Engineer: The target is an ATP-dependent DNA ligase from Paenibacillus, possibly a single domain: MKIKNFKTIDAIILGYRTEPQFGLVLGLHFKTVRYKPVGIVEFGFRVDDKRAFLEIAKQIQTRIDKKTYWIEPMLCCQIQYLERTDQHQLRTTIFKGFLFDKDPENCYWTY

The starting nanobody, numbered sequentially, is: QVQLQESGGGVVGPGGSLRLACAFSGRTSIIDAAAWFRQTPGEERDFVAAIAIEVGEASYGDFVEGRFTITRDNAKNTVNLQMNFLKPEDTADYYCAAMRDISPLSNYYYWGQGTQVTVSS

This is the structural model for those sequences.
Amino acid sequence: MKIKNFKTIDAIILGYRTEPQFGLVLGLHFKTVRYKPVGIVEFGFRVDDKRAFLEIAKQIQTRIDKKTYWIEPMLCCQIQYLERTDQHQLRTTIFKGFLFDKDPENCYWTY
Amino acid sequence: QVQLQESGGGVVGPGGSLRLACAFSGRTSIIDAAAWFRQTPGEERDFVAAIAIEVGEASYGDFVEGRFTITRDNAKNTVNLQMNFLKPEDTADYYCAAMRDISPLSNYYYWGQGTQVTVSS
Repeated sequence: MKIKNFKTIDAIILGYRTEPQFGLVLGLHFKTVRYKPVGIVEFGFRVDDKRAFLEIAKQIQTRIDKKTYWIEPMLCCQIQYLERTDQHQLRTTIFKGFLFDKDPENCYWTY
Repeated sequence: QVQLQESGGGVVGPGGSLRLACAFSGRTSIIDAAAWFRQTPGEERDFVAAIAIEVGEASYGDFVEGRFTITRDNAKNTVNLQMNFLKPEDTADYYCAAMRDISPLSNYYYWGQGTQVTVSS
């Protein structure tokens, strides 16, 4: 059996949740769909990361539904993940940091 | 449902070691990852370490600086945190968490009750 290691990808922050746990909704561009949700990352945040993000996020919120606060997709982050599914989901995601210099237009689901 | 029970917390001097354990019970086969978090009064929970249950790959918060090691024992349904070279700043309630990936917009989390670690000078 092949042993899998964490991989990294640069993803767009589409929104966030605060319950039951702080998390970021991650997006990527596909050939025919832009800004598609591909996962939620809830592990890896330091307290300071959460605090700094929430100060910015409230200024760029676009809508709220049920449990997700959607934002203008202006911010990117580096994500560790174990695998990708056939349903285009990043599994076992861990937040590794914000990418302030990354252009959201350049965050693609790579095959 | 999955239930988590932490153990191993206690009081230790600076530079000392403790080993925390997190026992899973219930439908443990659905868990994709486990993690340790810590919390001091008035703060939100801060990430310490995570491990992918199936493969045993680990990731750590930067403040760990090689001092802690997260491991899993799938036969015993436990995840452990070996904590070495403890500092007073490591004093906190330590929580085990487990996560199940459902879909791109849906995850479940399960939390333990916490175990106190106190590093006294």

Analyst: Every complex here is a computed model, and every binding outcome a prediction rather than a measurement.

Engineer: What about A52T in the binder's CDR2, with D101E and S106R in CDR3? A52 rests on target L82, D101 touches target R91 and hydrogen-bonds to target T92's backbone, and S106 grazes target R17 and I40.

Analyst: Together they are predicted to be highly advantageous, and become the working design. The pose shifts: T52 meets target F43 and T92, E101 keeps the backbone bond, and R106 remains peripheral. Threonine may fill space better, but no change is isolated.

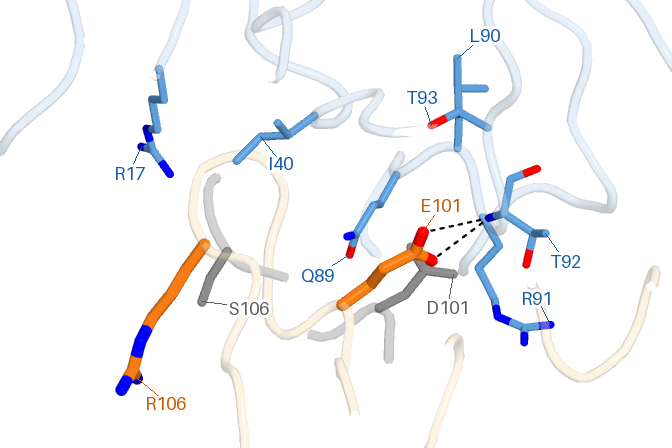
D101E and S106R near target R17, I40, R91 and T92, with old side chains gray, new ones orange and target residues blue. In every panel, a dashed line is a polar contact in that particular model; a bond that most other predictions lack is treated as absent in the text.

Engineer: And I51L in CDR2, with L105T and Y109F in CDR3? I51 brushes target F43, L105 lies against target P37 and W70, and Y109 hydrogen-bonds to target Q21 and E42.

Analyst: The prediction is severely damaging, so we keep the working design. In a shifted pose, L51 loses contact and F109 trades hydrogen bonds for packing. T105 retains only a backbone bond to target R17, so lost nonpolar contact may contribute.

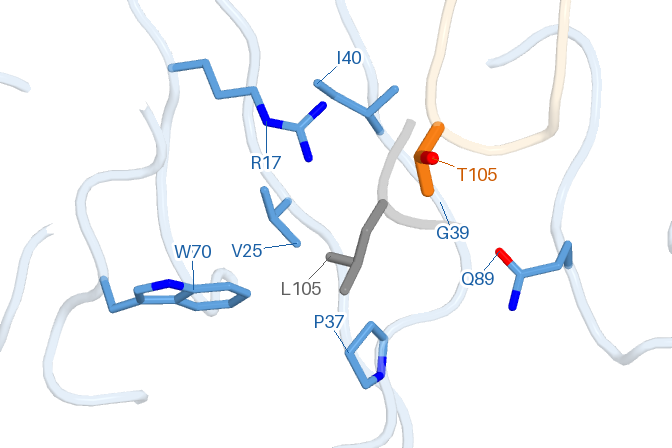
L105T near target R17, P37 and W70.

Engineer: Suppose we pair Y109Q with E54L, replacing a CDR2 glutamate that forms salt bridges with target K4 and R91?

Analyst: That is predicted to be damaging. The binder repositions, L54 lies on target K4 and F6, and Q109 has no steady partner. Losing the ring's contact may matter.

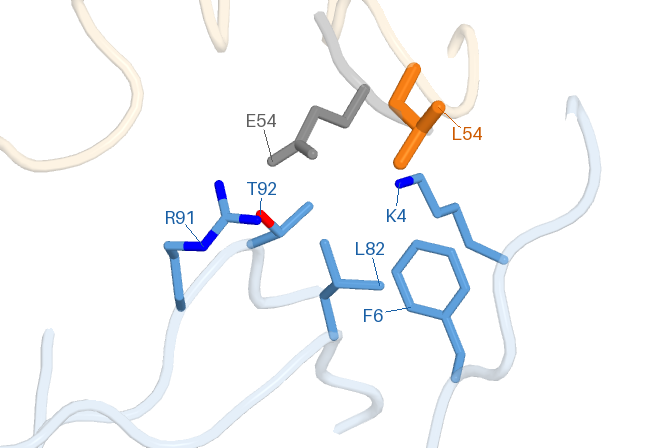
E54L near target K4, F6 and R91.

Engineer: What if those positions take E54V and Y109F, alongside Y108Q at a CDR3 site without steady contact?

Analyst: This variant is predicted to be advantageous, and all three carry forward. The pose moves, placing F109 against target Q21, E42 and F43, while V54 and Q108 make no lasting contact. Evidently the salt bridges at 54 are dispensable here. Y109F also appeared in a losing variant, so context counts.

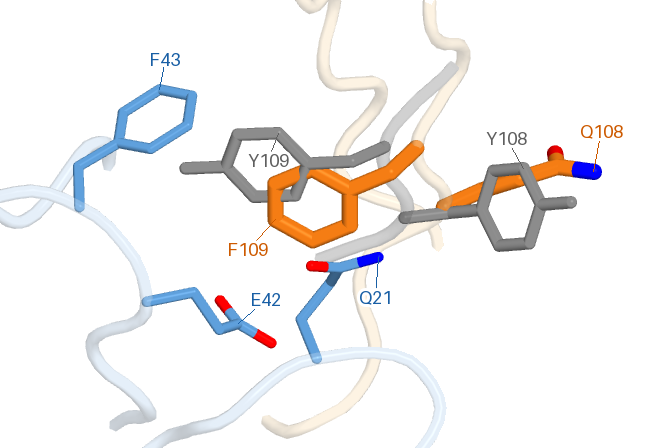
Y109F and Y108Q near target Q21, E42 and F43, with the old binder overlaid on the new pose.

Engineer: How about F109Y with V55F? In CDR2, V55 touches target K2, K4 and L82.

Analyst: They come out as strongly damaging in the prediction. F55 additionally reaches target M1 and I3, and Y109 hydrogen-bonds to target E42, while binder W111 leaves target Q21. More contacts need not mean a better fit.

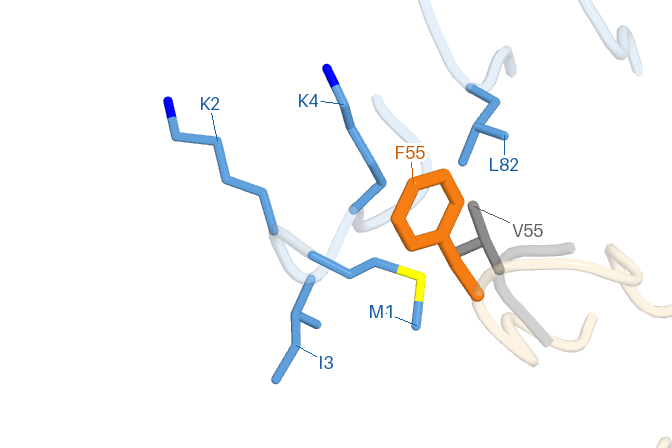
V55F near target M1, K2, I3, K4 and L82.

Engineer: Consider A50D, N107Y and F109S. CDR2's A50 sits on target F43, as F109 does, and CDR3's N107 hydrogen-bonds to target E42.

Analyst: The set is predicted to be very damaging, with no reliable pose. Putting a charge beside target F43 while removing a neighboring ring plausibly spoils that nonpolar patch.

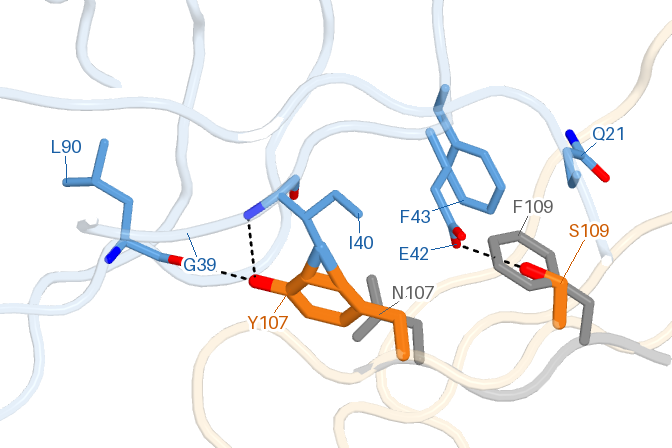
N107Y and F109S near target Q21, E42 and F43.

Engineer: What of V55Q, at the contact with target K2, K4 and L82, plus M99T, where CDR3 leans on target F43?

Analyst: A heavily damaging result is predicted. Q55 keeps only target L82, and binder D32 loses its salt bridge to target R91. T99 still touches target F43, but both replacements are more polar, which may suit these surfaces poorly.

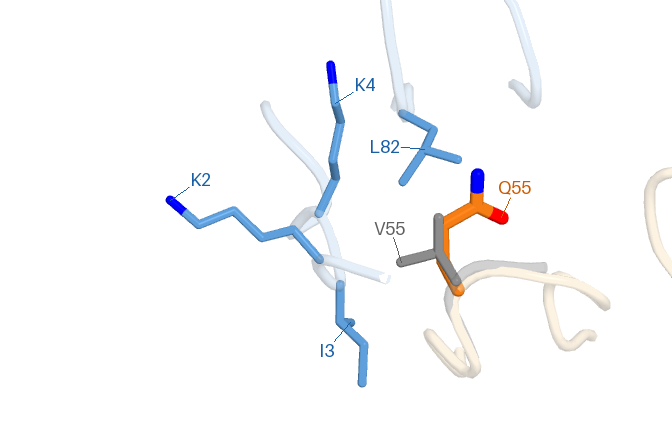
V55Q near target K2, K4 and L82.

Engineer: And R106H with N107F? R106 only skims target I40, while N107 has its bond to target E42.

Analyst: Those are predicted to be markedly damaging. H106 makes no steady contact, and F107 packs against target I40 and E42 but cannot supply the hydrogen bond, a possible cause. Binder framework residue F47 also loses its backbone pairing with target F45.

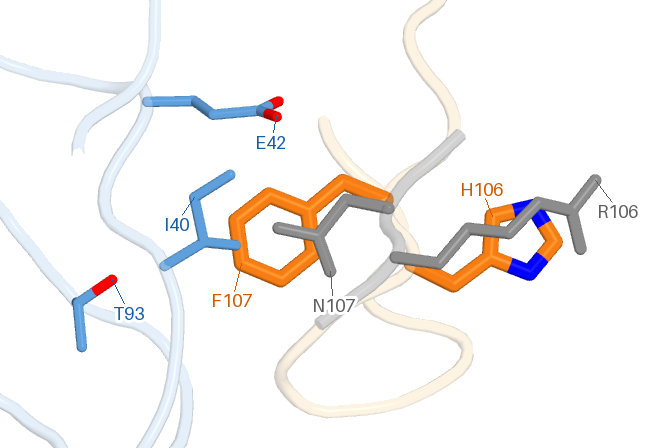
N107F and R106H near target I40 and E42.

Engineer: How do I53W and P104L fare? I53 in CDR2 has no steady partner, and P104 in CDR3 touches target Q89.

Analyst: The pair is predicted to be advantageous and joins the working design. L104 spreads across target P37, V38 and Q89, and binder L105 gains target V25. Broader nonpolar packing is a likely reason, though W53 could contribute without touching the target.

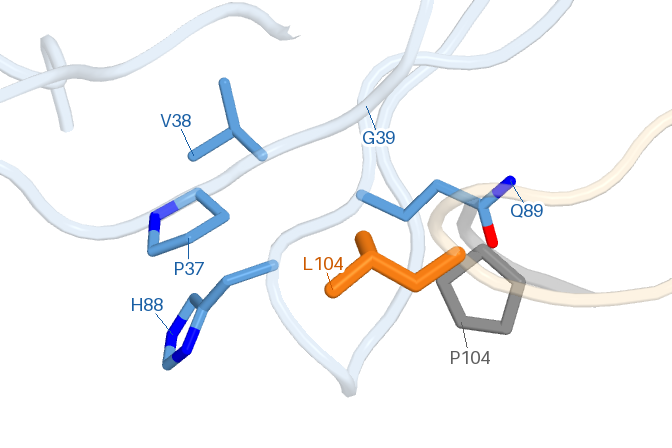
P104L near target P37, V38 and Q89.

Engineer: Take E101W and F109L. E101 now forms a salt bridge with target R91 and hydrogen-bonds to target T92, while F109 covers target Q21, E42 and F43.

Analyst: Here the prediction is sharply damaging. W101 rests on target T85 and R91 without those polar bonds, and L109 loses target E42. Bulk probably cannot replace the charge pairing.

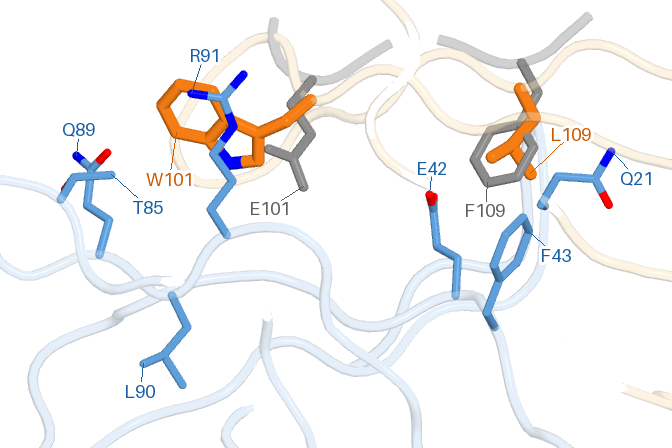
E101W and F109L near target Q21, F43, T85 and R91.

Engineer: What about A33Y in CDR1, A58V in CDR2 and N107K? A33 grazes target F43 and T92, A58 grazes target F6, and N107 bonds to target E42.

Analyst: They are predicted to be seriously damaging. Yet Y33 packs against target F43, T92 and I94, K107 forms a salt bridge with target E42, and V58 changes little. Binder A50 does lose target F43, but the contacts don't readily explain the drop.

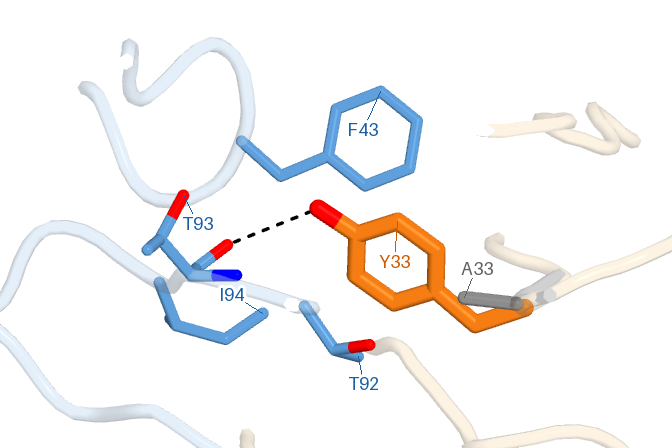
A33Y near target F43, T92 and I94.

Engineer: And N107K with E57W and S59K in CDR2? E57 lies on target N5 and F6, and S59 hydrogen-bonds to target Q80 and K96.

Analyst: This variant is predicted to be very damaging too. K107 again pairs with target E42 and W57 reaches target K4, F6 and L82, but K59 loses both hydrogen bonds. Its positive charge may also sit badly near target K96.

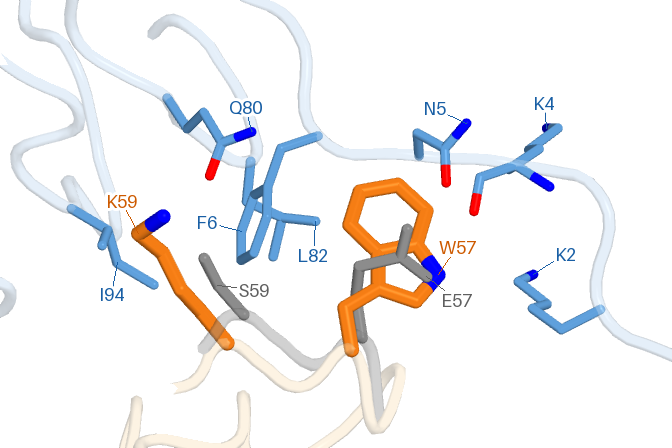
E57W and S59K near target K4, F6, Q80 and I94.

Engineer: Suppose E57Y comes with E101A and L105W? Besides E57's packing, that involves E101's bonds to target R91 and T92, and L105's contact with target V25 and G39.

Analyst: The predicted effect is strongly damaging. Both new aromatics touch more target residues, but A101 has no steady partner. The extra packing apparently cannot make up for the lost polar bonds, or is itself a poor fit.

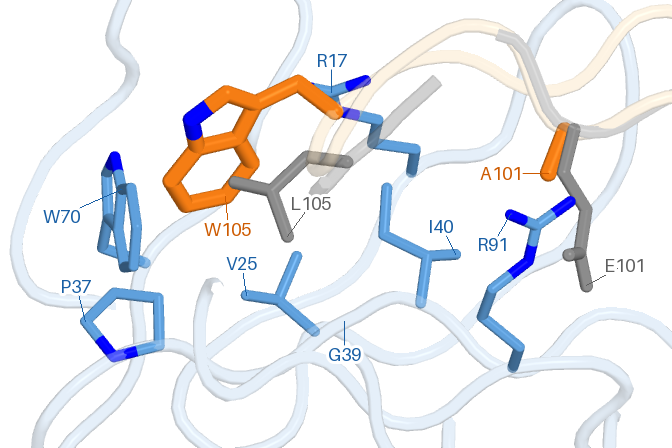
L105W and E101A near target R17, V25, W70 and R91.

Engineer: What about A35M, where CDR1 meets target F43, with L105K and N107T? L105 has its backbone bond to target R17, and N107 its bond to target E42.

Analyst: That combination is predicted to be severely damaging. M35 stays on target F43, but K105 disengages and T107 hardly reaches target E42. Lysine probably suits the nonpolar site beside target R17 poorly.

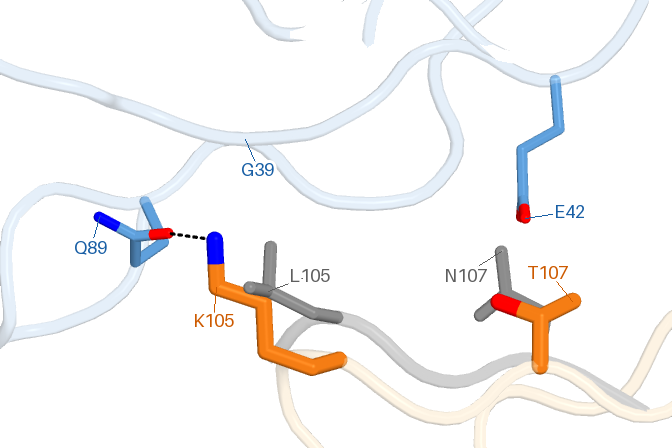
L105K and N107T near target G39, E42 and Q89, with the old binder overlaid on the new pose.

Engineer: And L105I with F109K, altering the leucine on target V25 and G39 and the ring on target F43?

Analyst: Both together are predicted to be highly damaging, and no dependable pose emerges. A charge replacing the ring could be responsible, as could isoleucine's different shape.

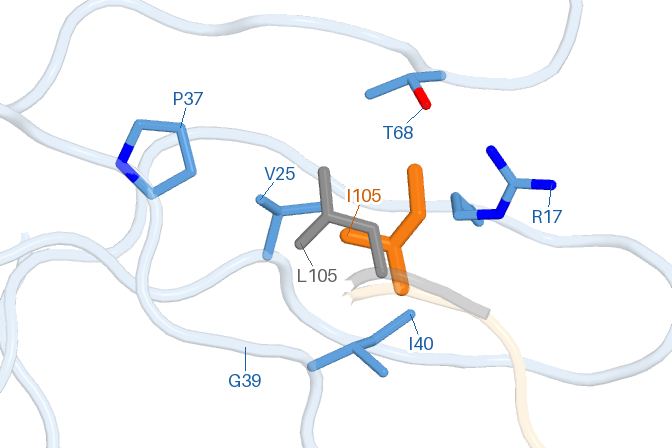
L105I near target R17, V25 and G39.

Engineer: How about S103E and L104V in CDR3? S103 brushes target Q89, and L104 spans target P37, V38 and Q89.

Analyst: They are predicted to be tolerated, about level with the working design, which stays. E103 has no steady contact. V104 keeps target V38 and Q89 while binder L105 picks up target P37, perhaps compensating.

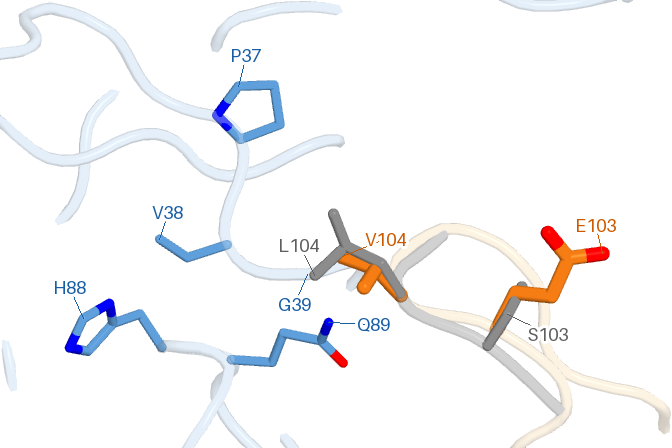
L104V and S103E near target P37, V38 and Q89.

Engineer: What if L105I, at target V25 and G39, accompanies N107V, at target E42?

Analyst: Expect a very damaging outcome, with no trustworthy model of the complex. Valine cannot hydrogen-bond through its side chain, and two residues branched near the backbone might distort the loop.

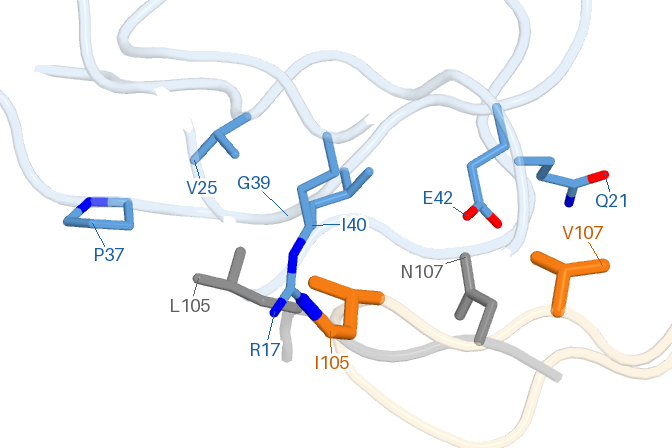
L105I and N107V near target V25, G39 and E42.

Engineer: Consider D32S in CDR1, S59K and E101T. D32 and E101 both pair with target R91, and S59 bonds to target Q80 and K96.

Analyst: These are predicted to be greatly damaging, leaving the pose uncertain. Removing both acidic partners of target R91 is a plausible cause, though S59K may share the blame.

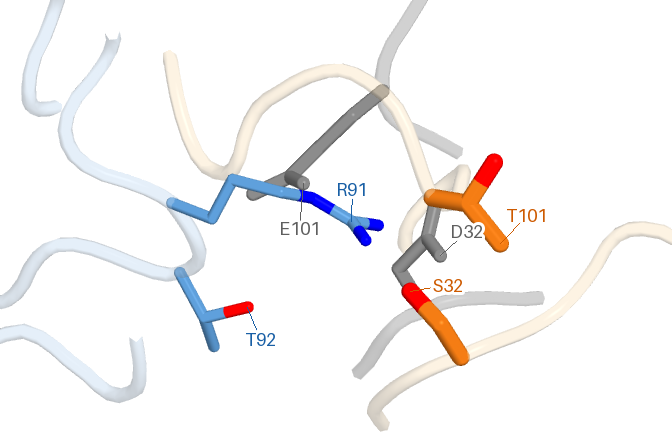
E101T and D32S near target R91 and T92, with the variant overlaid on the earlier pose.

Engineer: And V55T with L104P? V55 now touches target K4 and L82, and L104 target P37, V38 and Q89.

Analyst: The variant is predicted to be damaging. T55 keeps only target K4, and P104 only target Q89. Both give up nonpolar packing, which likely explains the decline.

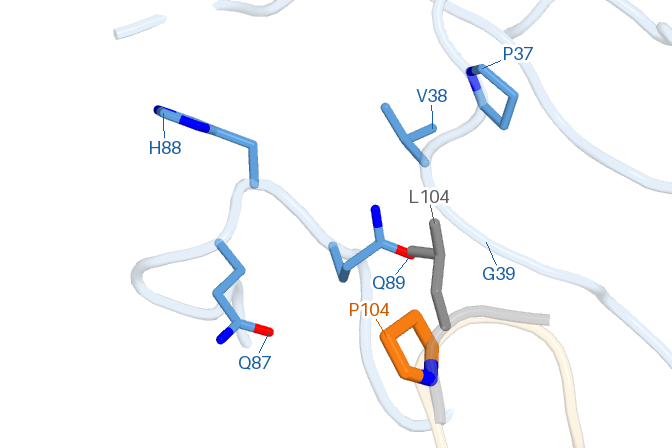
L104P near target P37, V38 and Q89.

Engineer: Which design is best overall?

Analyst: The working design, with A52T, I53W, E54V, D101E, P104L, S106R, Y108Q and Y109F. It has a confidently modeled interface and is predicted to be far better than the start: QVQLQESGGGVVGPGGSLRLACAFSGRTSIIDAAAWFRQTPGEERDFVAAITWVVGEASYGDFVEGRFTITRDNAKNTVNLQMNFLKPEDTADYYCAAMREISLLRNQFYWGQGTQVTVSS

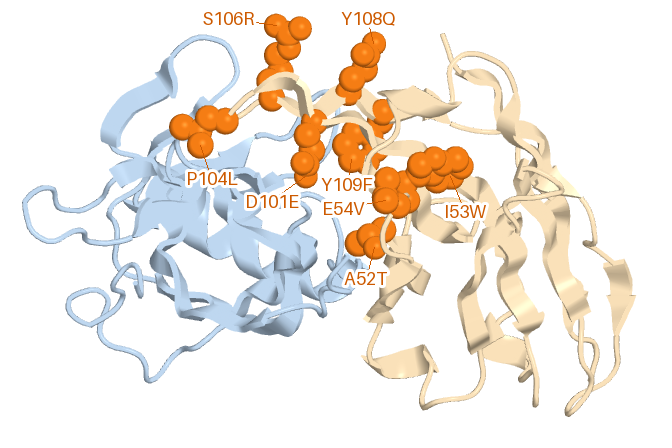
The final complex, target pale blue and binder pale orange, with changed side chains as orange spheres.

Engineer: What does this target want from a binder?

Analyst: The predictions favor nonpolar cover for target F43, from binder A35, F37, F47, A50, M99 and F109. They also favor aliphatic packing: valine at 55 on target L82, leucine or valine at 104 on target V38, and leucine at 105 on target V25.

The preferred polar anchors are acidic D32 and E101 for target R91, small S59 for target Q80 and K96, and N107 for target E42. The binder's framework adds salt bridges to target R46, K50 and R51.

Since changes came in groups, individual preferences remain inferences. The predictions argue against placing charges on the nonpolar patches, removing the polar anchors, or adding bulk merely to gain contacts.